# Editing a nanobody against a plasmid stabilization system protein

The target, a plasmid stabilization system protein from Methanomicrobiales: MTFAVLFRQSAADFLHSLPEKSQRIITAKLAILRIDPYPGSGGDKERLNTDDTEVFRLHIGRTFTAIYLIHTDRNRVEITHLMTIEQAHKRYGRL

The starting nanobody: QVQLVESGGALVQPGGSLRLSCAASGFYIEFSEMRWYRQAPGKEREWVATISDDGSSTAYEDSVKGRFTISRDDARNTVYLQMNSLKPEDTAVYYCAKKKNLPRSPGPRFSWGQGTQVTVSS

The predicted pose of the binder on its target:
């Protein structure tokens, strides 16, 4: 099954604030979530250490991280945040 | 472990204002639906306000619409309830609640704080 990839407004705003080249790189990388949003052996996708919330991160090159939820009952991936890796580490890193 | 700590409850006169805070730990509020409930003496706990997980939608019980505002600060991991034009019937213990994200997961539908007392009296 494939997943629809949807953006929260804040994630869409961040994406559209970037140079066009960065937007294309990020969009291309996020497309993998349509097919396989779950972490595997590859290491670029990772579940954040939270309570009952299934929150994941996807590293995009060495610069950006996408934070996302998987809504399996609706075959949707929701991109909640896009940020720099440094920003993500500060908010979500060692939790 | 999920913890919710409410604060800001006080004794105020009718027409006054208060802001309640709910400091959350053990989870990130930006991924959860958060709510305020209240319980007056001798009554059932009742819903007051909801903010969606992305913060884009809010909803209020009819008697508080236009007077109360739910909001949040993701960086402080804190939910707020701004209460204006307070009336004696707003007197209650106010509870912050986190709705369970995975409906089929084990455990209760809501995680609750200990509550904060609001008293509106002349």
């Amino acid at each position: 099954m494939t997943f629809a990839v949807l953006f929260r407004q804040s994630a869409a705003d961040f994406l559209h604030s970037l140079p066009e080249k960065s937007q294309r790189i990020i969009t291309a990388k996020l497309a993998i979530l349509r097919i396989d949003p779950y972490p595997g052996s590859g290491g670029d996708k990772e579940r954040l250490n939270t309570d009952d919330t299934e929150v994941f991160r996807l590293h995009i090159g060495r610069t950006f991280t996408a934070i996302y939820l998987i809504h399996t009952d609706r075959n949707r991936v929701e991109i909640t945040h896009l940020m720099t890796i440094e920003q993500a580490h500060k908010r979500y890193g060692r939790l | 472990q999920v913890q919710l700590v409410e604060s800001g409850g006080a004794l105020v006169q009718p027409g006054g204002s208060l802001r309640l805070s709910c400091a959350a730990s053990g989870f990130y509020i930006e991924f959860s639906e958060m709510r305020w409930y209240r319980q007056a003496p001798g009554k059932e706990r009742e819903w007051v306000a909801t903010i969606s997980d992305d913060g884009s939608s809010t909803a209020y019980e009819d008697s508080v619409k236009g007077r109360f505002t739910i909001s949040r600060d993701d960086a402080r991991n804190t939910v707020y309830l701004q209460m204006n034009s307070l009336k004696p019937e707003d007197t209650a213990v106010y509870y912050c609640a986190k709705k369970k994200n995975l409906p089929r997961s084990p455990g209760p539908r809501f995680s609750w704080g200990q509550g904060t007392q609001v008293t509106v009296s002349s």

The site combines a strand surface (target I67, L69, E78, T80 and H81), helical residues including R91 and Y92, a loop bearing R8, and an acidic loop around D51 and D52. Numbering runs sequentially along each chain, without an antibody scheme. Every structure and every shift in binding here comes from computation, not experiment. Each mutant is built on the current lead, the best design so far.

## CDR1 against the helix and strands

We begin with Y to V at position 28, where the tyrosine rests against target T50, R91, Y92 and L95. The model suggests that this leaves affinity far lower than before. No reliable pose emerges; valine is probably too short to span that surface.

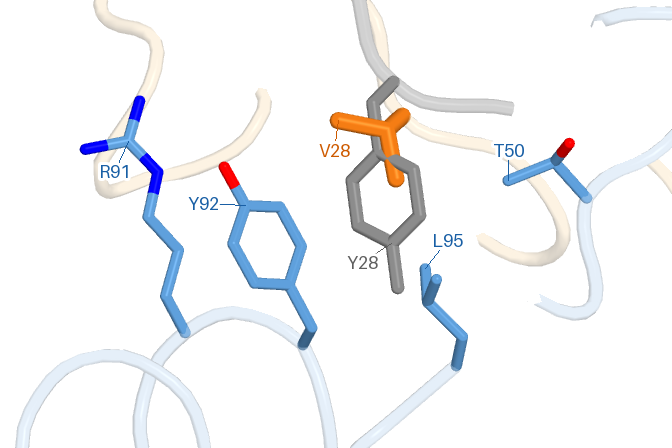
Y to V at position 28, with the old side chain gray, the new one orange, and target T50, R91, Y92 and L95 blue. These views use one predicted model apiece and draw its polar contacts as dashes; the discussion ignores those that don't recur across predictions.

The next mutant pairs F to E at position 27 with F to N at position 31. Binder F27 only grazes target D51, while F31 nestles among target V55, I67, L69, T80, H81 and Y92. The mutant is predicted to perform far worse than the current lead, and its placement is uncertain. Removing a ring from a largely hydrophobic patch is a plausible cause, though neither edit is tested alone.

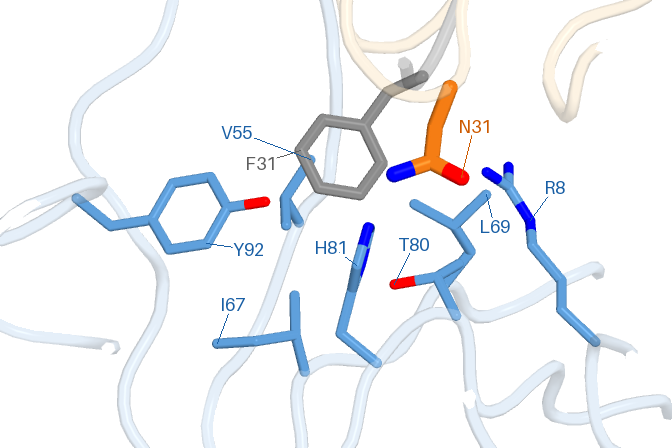
F to N at position 31, overlaid on the earlier pose near target V55, I67, L69 and Y92.

Now consider S to V at position 32, where serine brushes target T53. Relative to the current lead, modelled complex formation seems unaffected, and serine stays. Valine settles against T53 and binder K100 meets target D52, but polar links to target D51, D52 and R91 drop out, perhaps cancelling the gain.

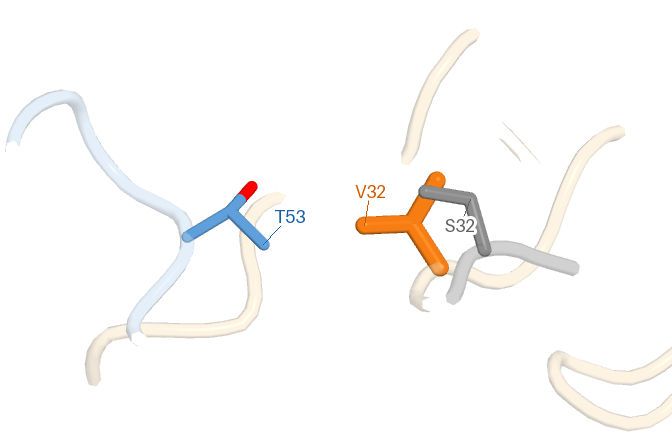
S to V at position 32, beside target T53.

## CDR2 beside target R8 and E78

D to Q at position 53 comes with S to H at position 105. Binder D53 forms a salt bridge with target R8 close to the like-charged E78, and binder S105 skims target D52. In this binder, the pair is not expected to alter binding, and it is not kept. Binder Q53 only grazes target R8 and L69, H105 finds no steady partner, and binder N101 shifts from target T53 toward D52. Lost attraction and relieved repulsion may roughly balance.

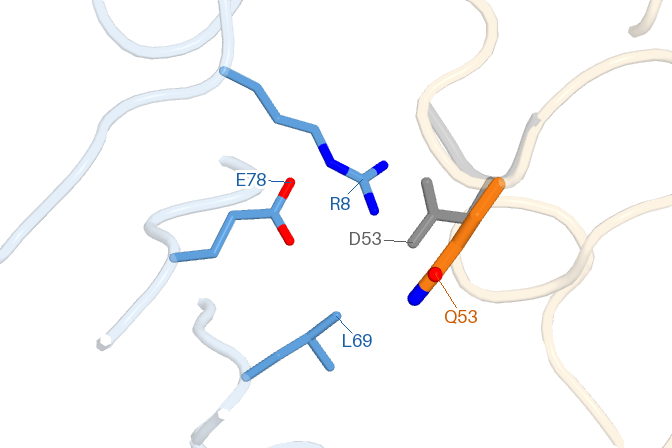
D to Q at position 53, with target R8, L69 and E78.

D to E at position 54 lengthens a side chain that leans on target R8, also near E78. The model suggests that affinity stays about where it was, so aspartate remains. Glutamate still touches R8 and avoids E78, while binder E30 loses its packing on target H81. This conservative edit appears to be tolerated.

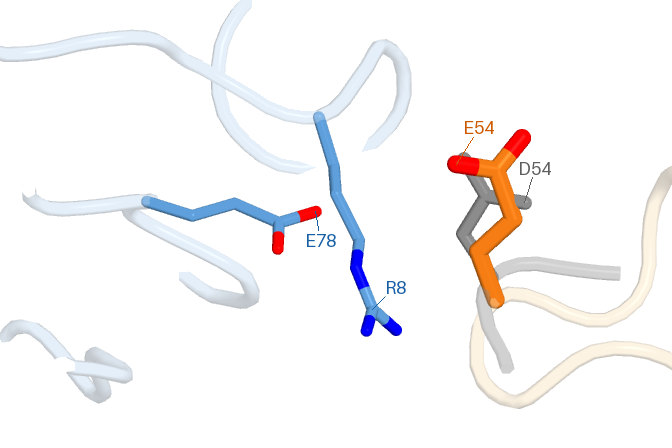
D to E at position 54, with target R8 and E78.

## CDR1 around target R91 and Y92

Y to T at position 28 puts a small hydroxyl-bearing residue where the ring meets target T50, R91, Y92 and L95. This mutant is computed to perform far worse than the current lead. It has no dependable pose, and a hydroxyl apparently cannot stand in for the ring.

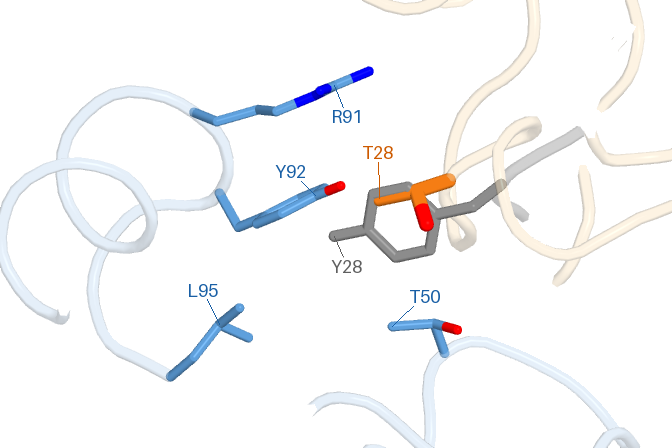
Y to T at position 28, with target T50, R91, Y92 and L95.

Y to N at position 28 offers those same neighbors an amide. Relative to the current lead, it is predicted to strongly disfavor complex formation. Again the pose is unresolved. Small residues fare badly whether polar or nonpolar, which suggests a need for broad packing surface.

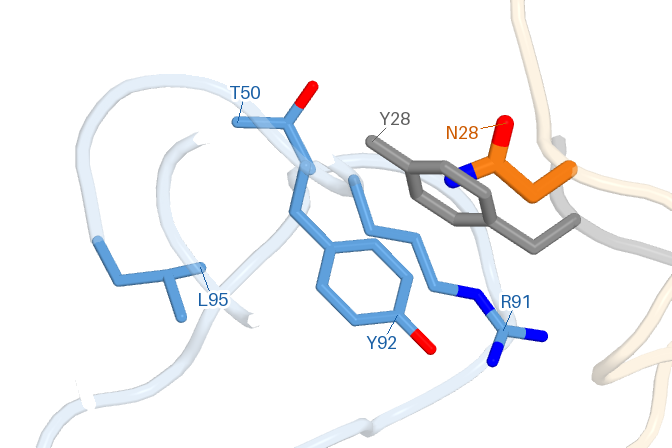
Y to N at position 28, with target T50, R91, Y92 and L95.

Next is E to I at position 30. The glutamate forms a salt bridge with target R91, hydrogen bonds to Y92, lies against H81 and reaches R8 through its own backbone. The edit reduces predicted binding and leaves no trustworthy pose. Isoleucine can supply neither the charge nor the side-chain hydrogen bond, which may explain the drop.

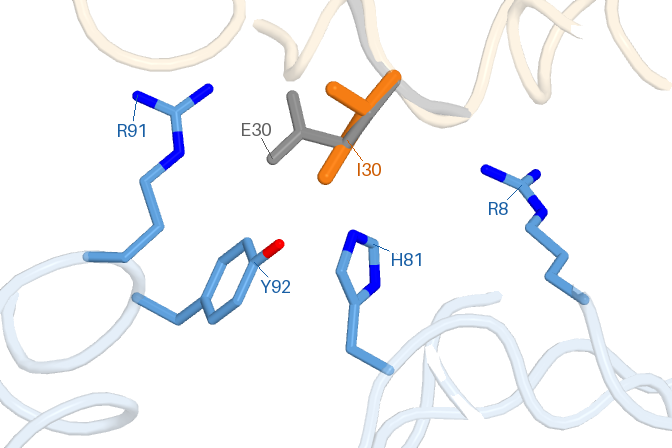
E to I at position 30, overlaid on the earlier pose with target R8, H81, R91 and Y92.

## The target's charged loops

G to D at position 26 is combined with N to D at position 101. Binder G26 lightly touches target D51, and N101 hydrogen bonds to target D52 and T53. The model suggests that affinity falls far below that of the current lead, with no settled pose. Added negative charge probably repels the acidic loop, though either edit could be responsible.

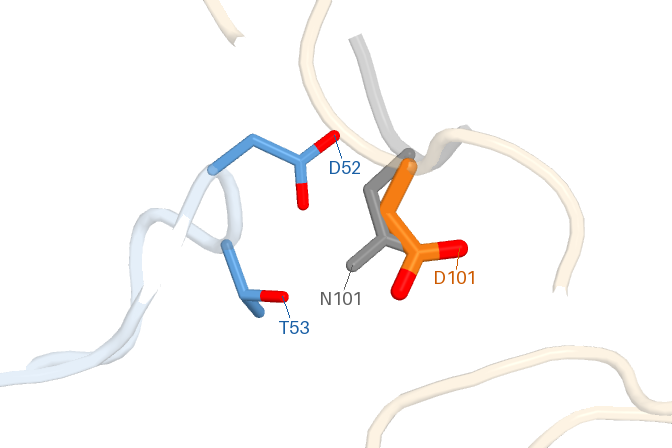
N to D at position 101, overlaid on the earlier pose with target D52 and T53.

D to Q at position 53 now appears alone, replacing the salt-bridge partner of target R8. The mutant is predicted to perform worse than the current lead and cannot be placed reliably. The bridge may matter, but the contacts do not explain why the same edit is tolerated alongside binder H105.

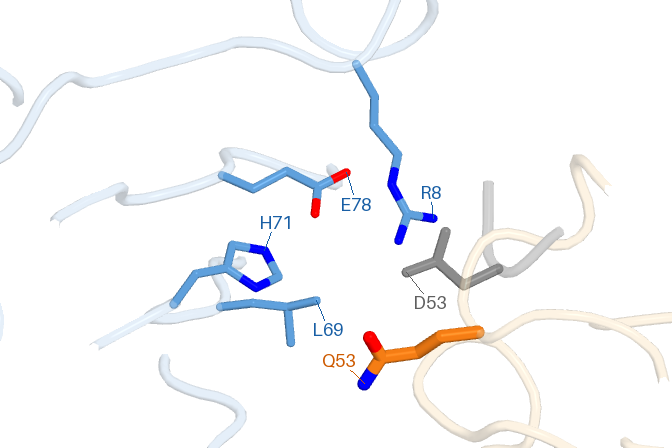
D to Q at position 53, with target R8, L69, H71 and E78.

## The middle of CDR1

Y to W at position 28 enlarges the ring lying against target T50, R91, Y92 and L95. In the model, this seems to favor complex formation, and the mutant replaces the starting design as the current lead. Tryptophan keeps Y92 and L95, reaches target L48 and hydrogen bonds to the backbone of R91. Its broader ring probably bridges loop and helix better, consistent with the losses from smaller residues.

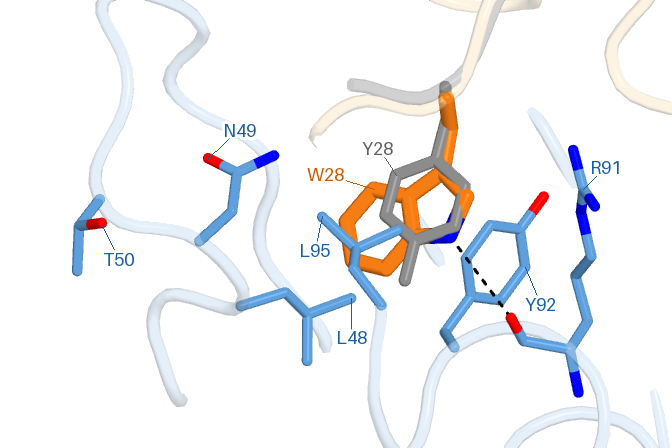
Y to W at position 28, with target L48, N49, T50, R91, Y92 and L95.

With binder W28 in place, we examine E to Y at position 30 plus F to R at position 31. The glutamate bonds to target R91 and Y92, and the phenylalanine covers the patch around target I67 and L69. Together the edits sharply reduce predicted binding, and no clear pose results. Losing the salt bridge and pushing a charge into a hydrophobic patch could both contribute.

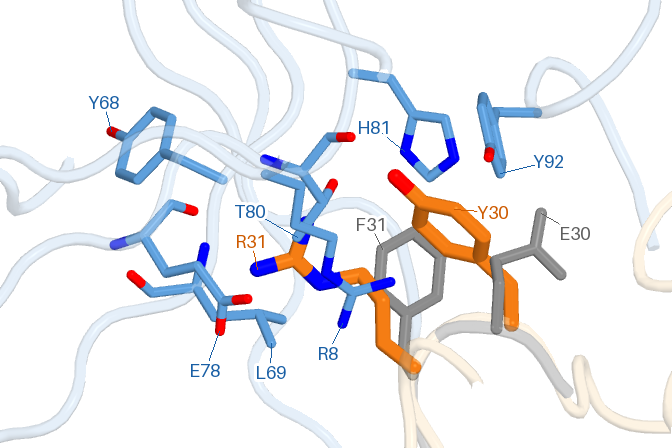
E to Y at position 30 and F to R at position 31, overlaid on the earlier pose near target R8, L69, H81 and Y92.

S to V at position 32 returns on this background, where serine still scarcely meets target T53. The model suggests that affinity is essentially unchanged, and the edit is set aside. Valine packs against T53, but binder N101 loses hydrogen bonds to target D52 and T53, possibly an even trade.

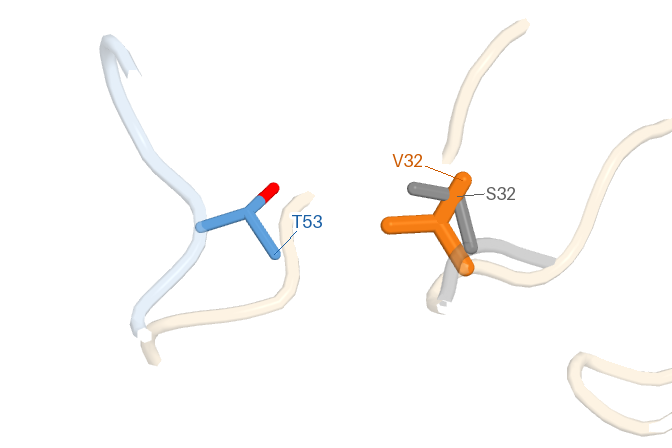
S to V at position 32, next to target T53.

## The rim of the interface

S to R at position 56 in CDR2 accompanies P to I at position 108 in CDR3. Neither original residue has a lasting target contact. The mutant is predicted to outperform the current lead and takes its place, carrying both edits forward.

Binder R56 now rests on target Q9, while I108 has no steady partner. Binder W28 gains target V55, and the backbone of binder D53 bonds to target R8. The loops may be seated differently, but neither edit can be credited alone.

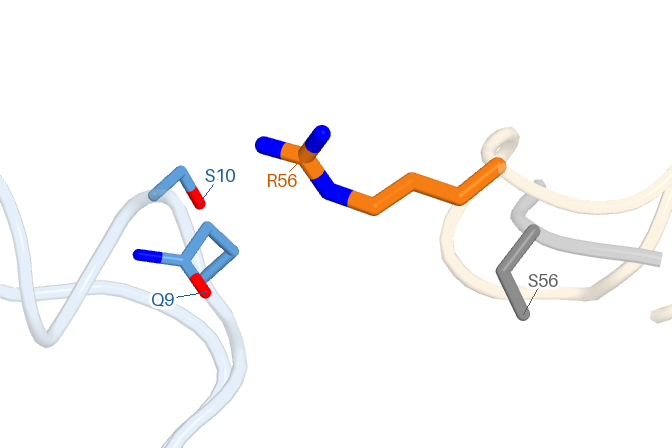
S to R at position 56, with target Q9 and S10.

## Between the helix and the acidic loop

E to W at position 30 replaces the glutamate that engages target R8, H81, R91 and Y92. Relative to the current lead, this is expected to heavily disfavor complex formation. The pose is uncertain. As with isoleucine and tyrosine, the likely problem is that bulk cannot replace a charged partner for R91.

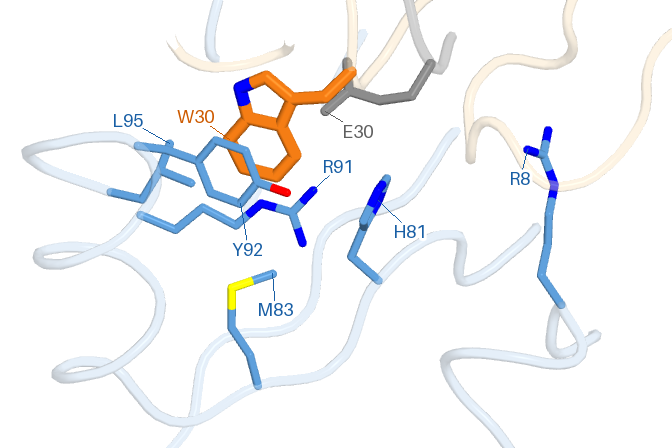
E to W at position 30, with target R8, H81, R91 and Y92.

W to Y at position 28 is paired with K to H at position 100. The tryptophan contacts target L48, N49, V55, Y92 and L95, while the lysine grazes target D52. In this binder, the pair greatly reduces computed binding. Histidine hydrogen bonds to D52, but tyrosine retreats to target T50, R91 and Y92. The lost packing fits the earlier preference for tryptophan, although histidine may add its own cost.

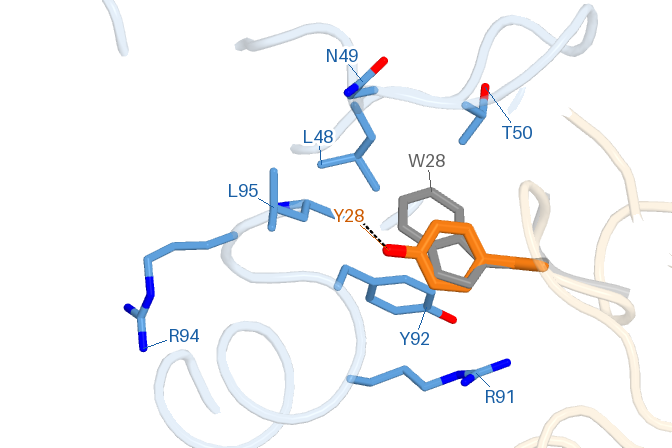
W to Y at position 28, with target L48, N49, T50, R91, Y92 and L95.

S to V at position 32 is now made alongside binder W28, R56 and I108, with serine again just brushing target T53. The model suggests that affinity is higher than before, and this mutant becomes the current lead. Valine packs against T53, binder F27 and K98 gain packing and a salt bridge respectively with target D51, and binder R56 leaves target Q9. Unlike the earlier valine mutants, this one costs binder N101 no hydrogen bonds, which may explain the difference.

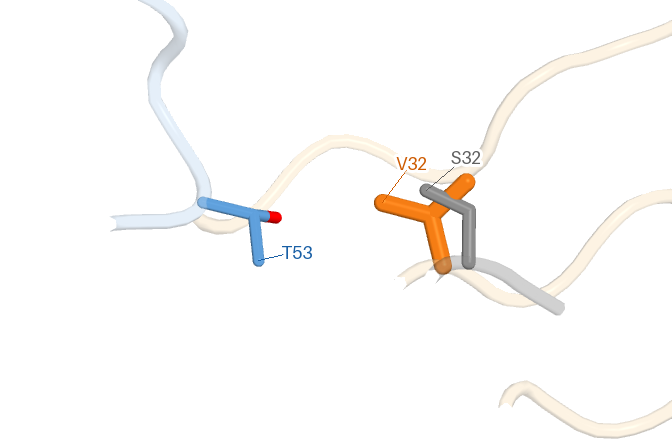
S to V at position 32, shown with target T53.

## The interface as a whole

The best design overall: QVQLVESGGALVQPGGSLRLSCAASGFWIEFVEMRWYRQAPGKEREWVATISDDGRSTAYEDSVKGRFTISRDDARNTVYLQMNSLKPEDTAVYYCAKKKNLPRSPGIRFSWGQGTQVTVSS

It carries Y to W at position 28, S to V at position 32, S to R at position 56 and P to I at position 108. Its predicted binding is far better than that of the starting design, and its interface is modelled with confidence.

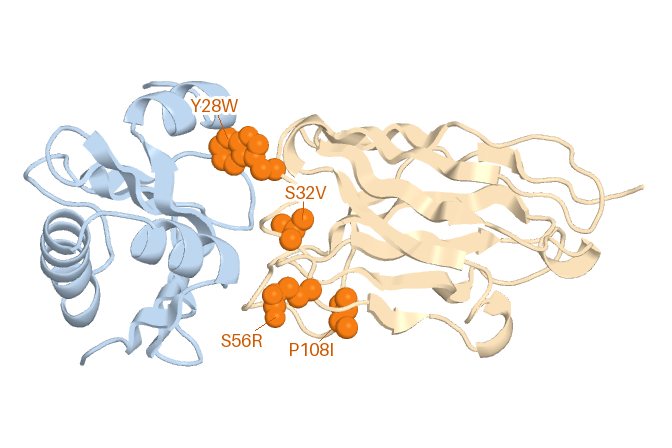
The final complex, with the target pale blue, the binder pale orange and side chains that differ from the start as orange spheres.

The predictions favor an interface built around CDR1. Binder position 28 wants a large aromatic, preferably tryptophan, between target L48 and Y92. Position 30 wants glutamate facing target R91 and Y92. Phenylalanine at position 31 appears to suit the hydrophobic strand patch, though it is only replaced in paired edits.

Around this core, the favored design keeps binder D53 opposite target R8, and binder K98 and N101 against the acidic loop. Valine at position 32 helps only on the background containing R56 and I108, a pair that is favored together although neither keeps a steady contact in the final complex. The predictions argue against small residues at position 28, uncharged bulk at position 30 and, more tentatively, polar or charged residues at position 31 or extra acids near target D51 and D52.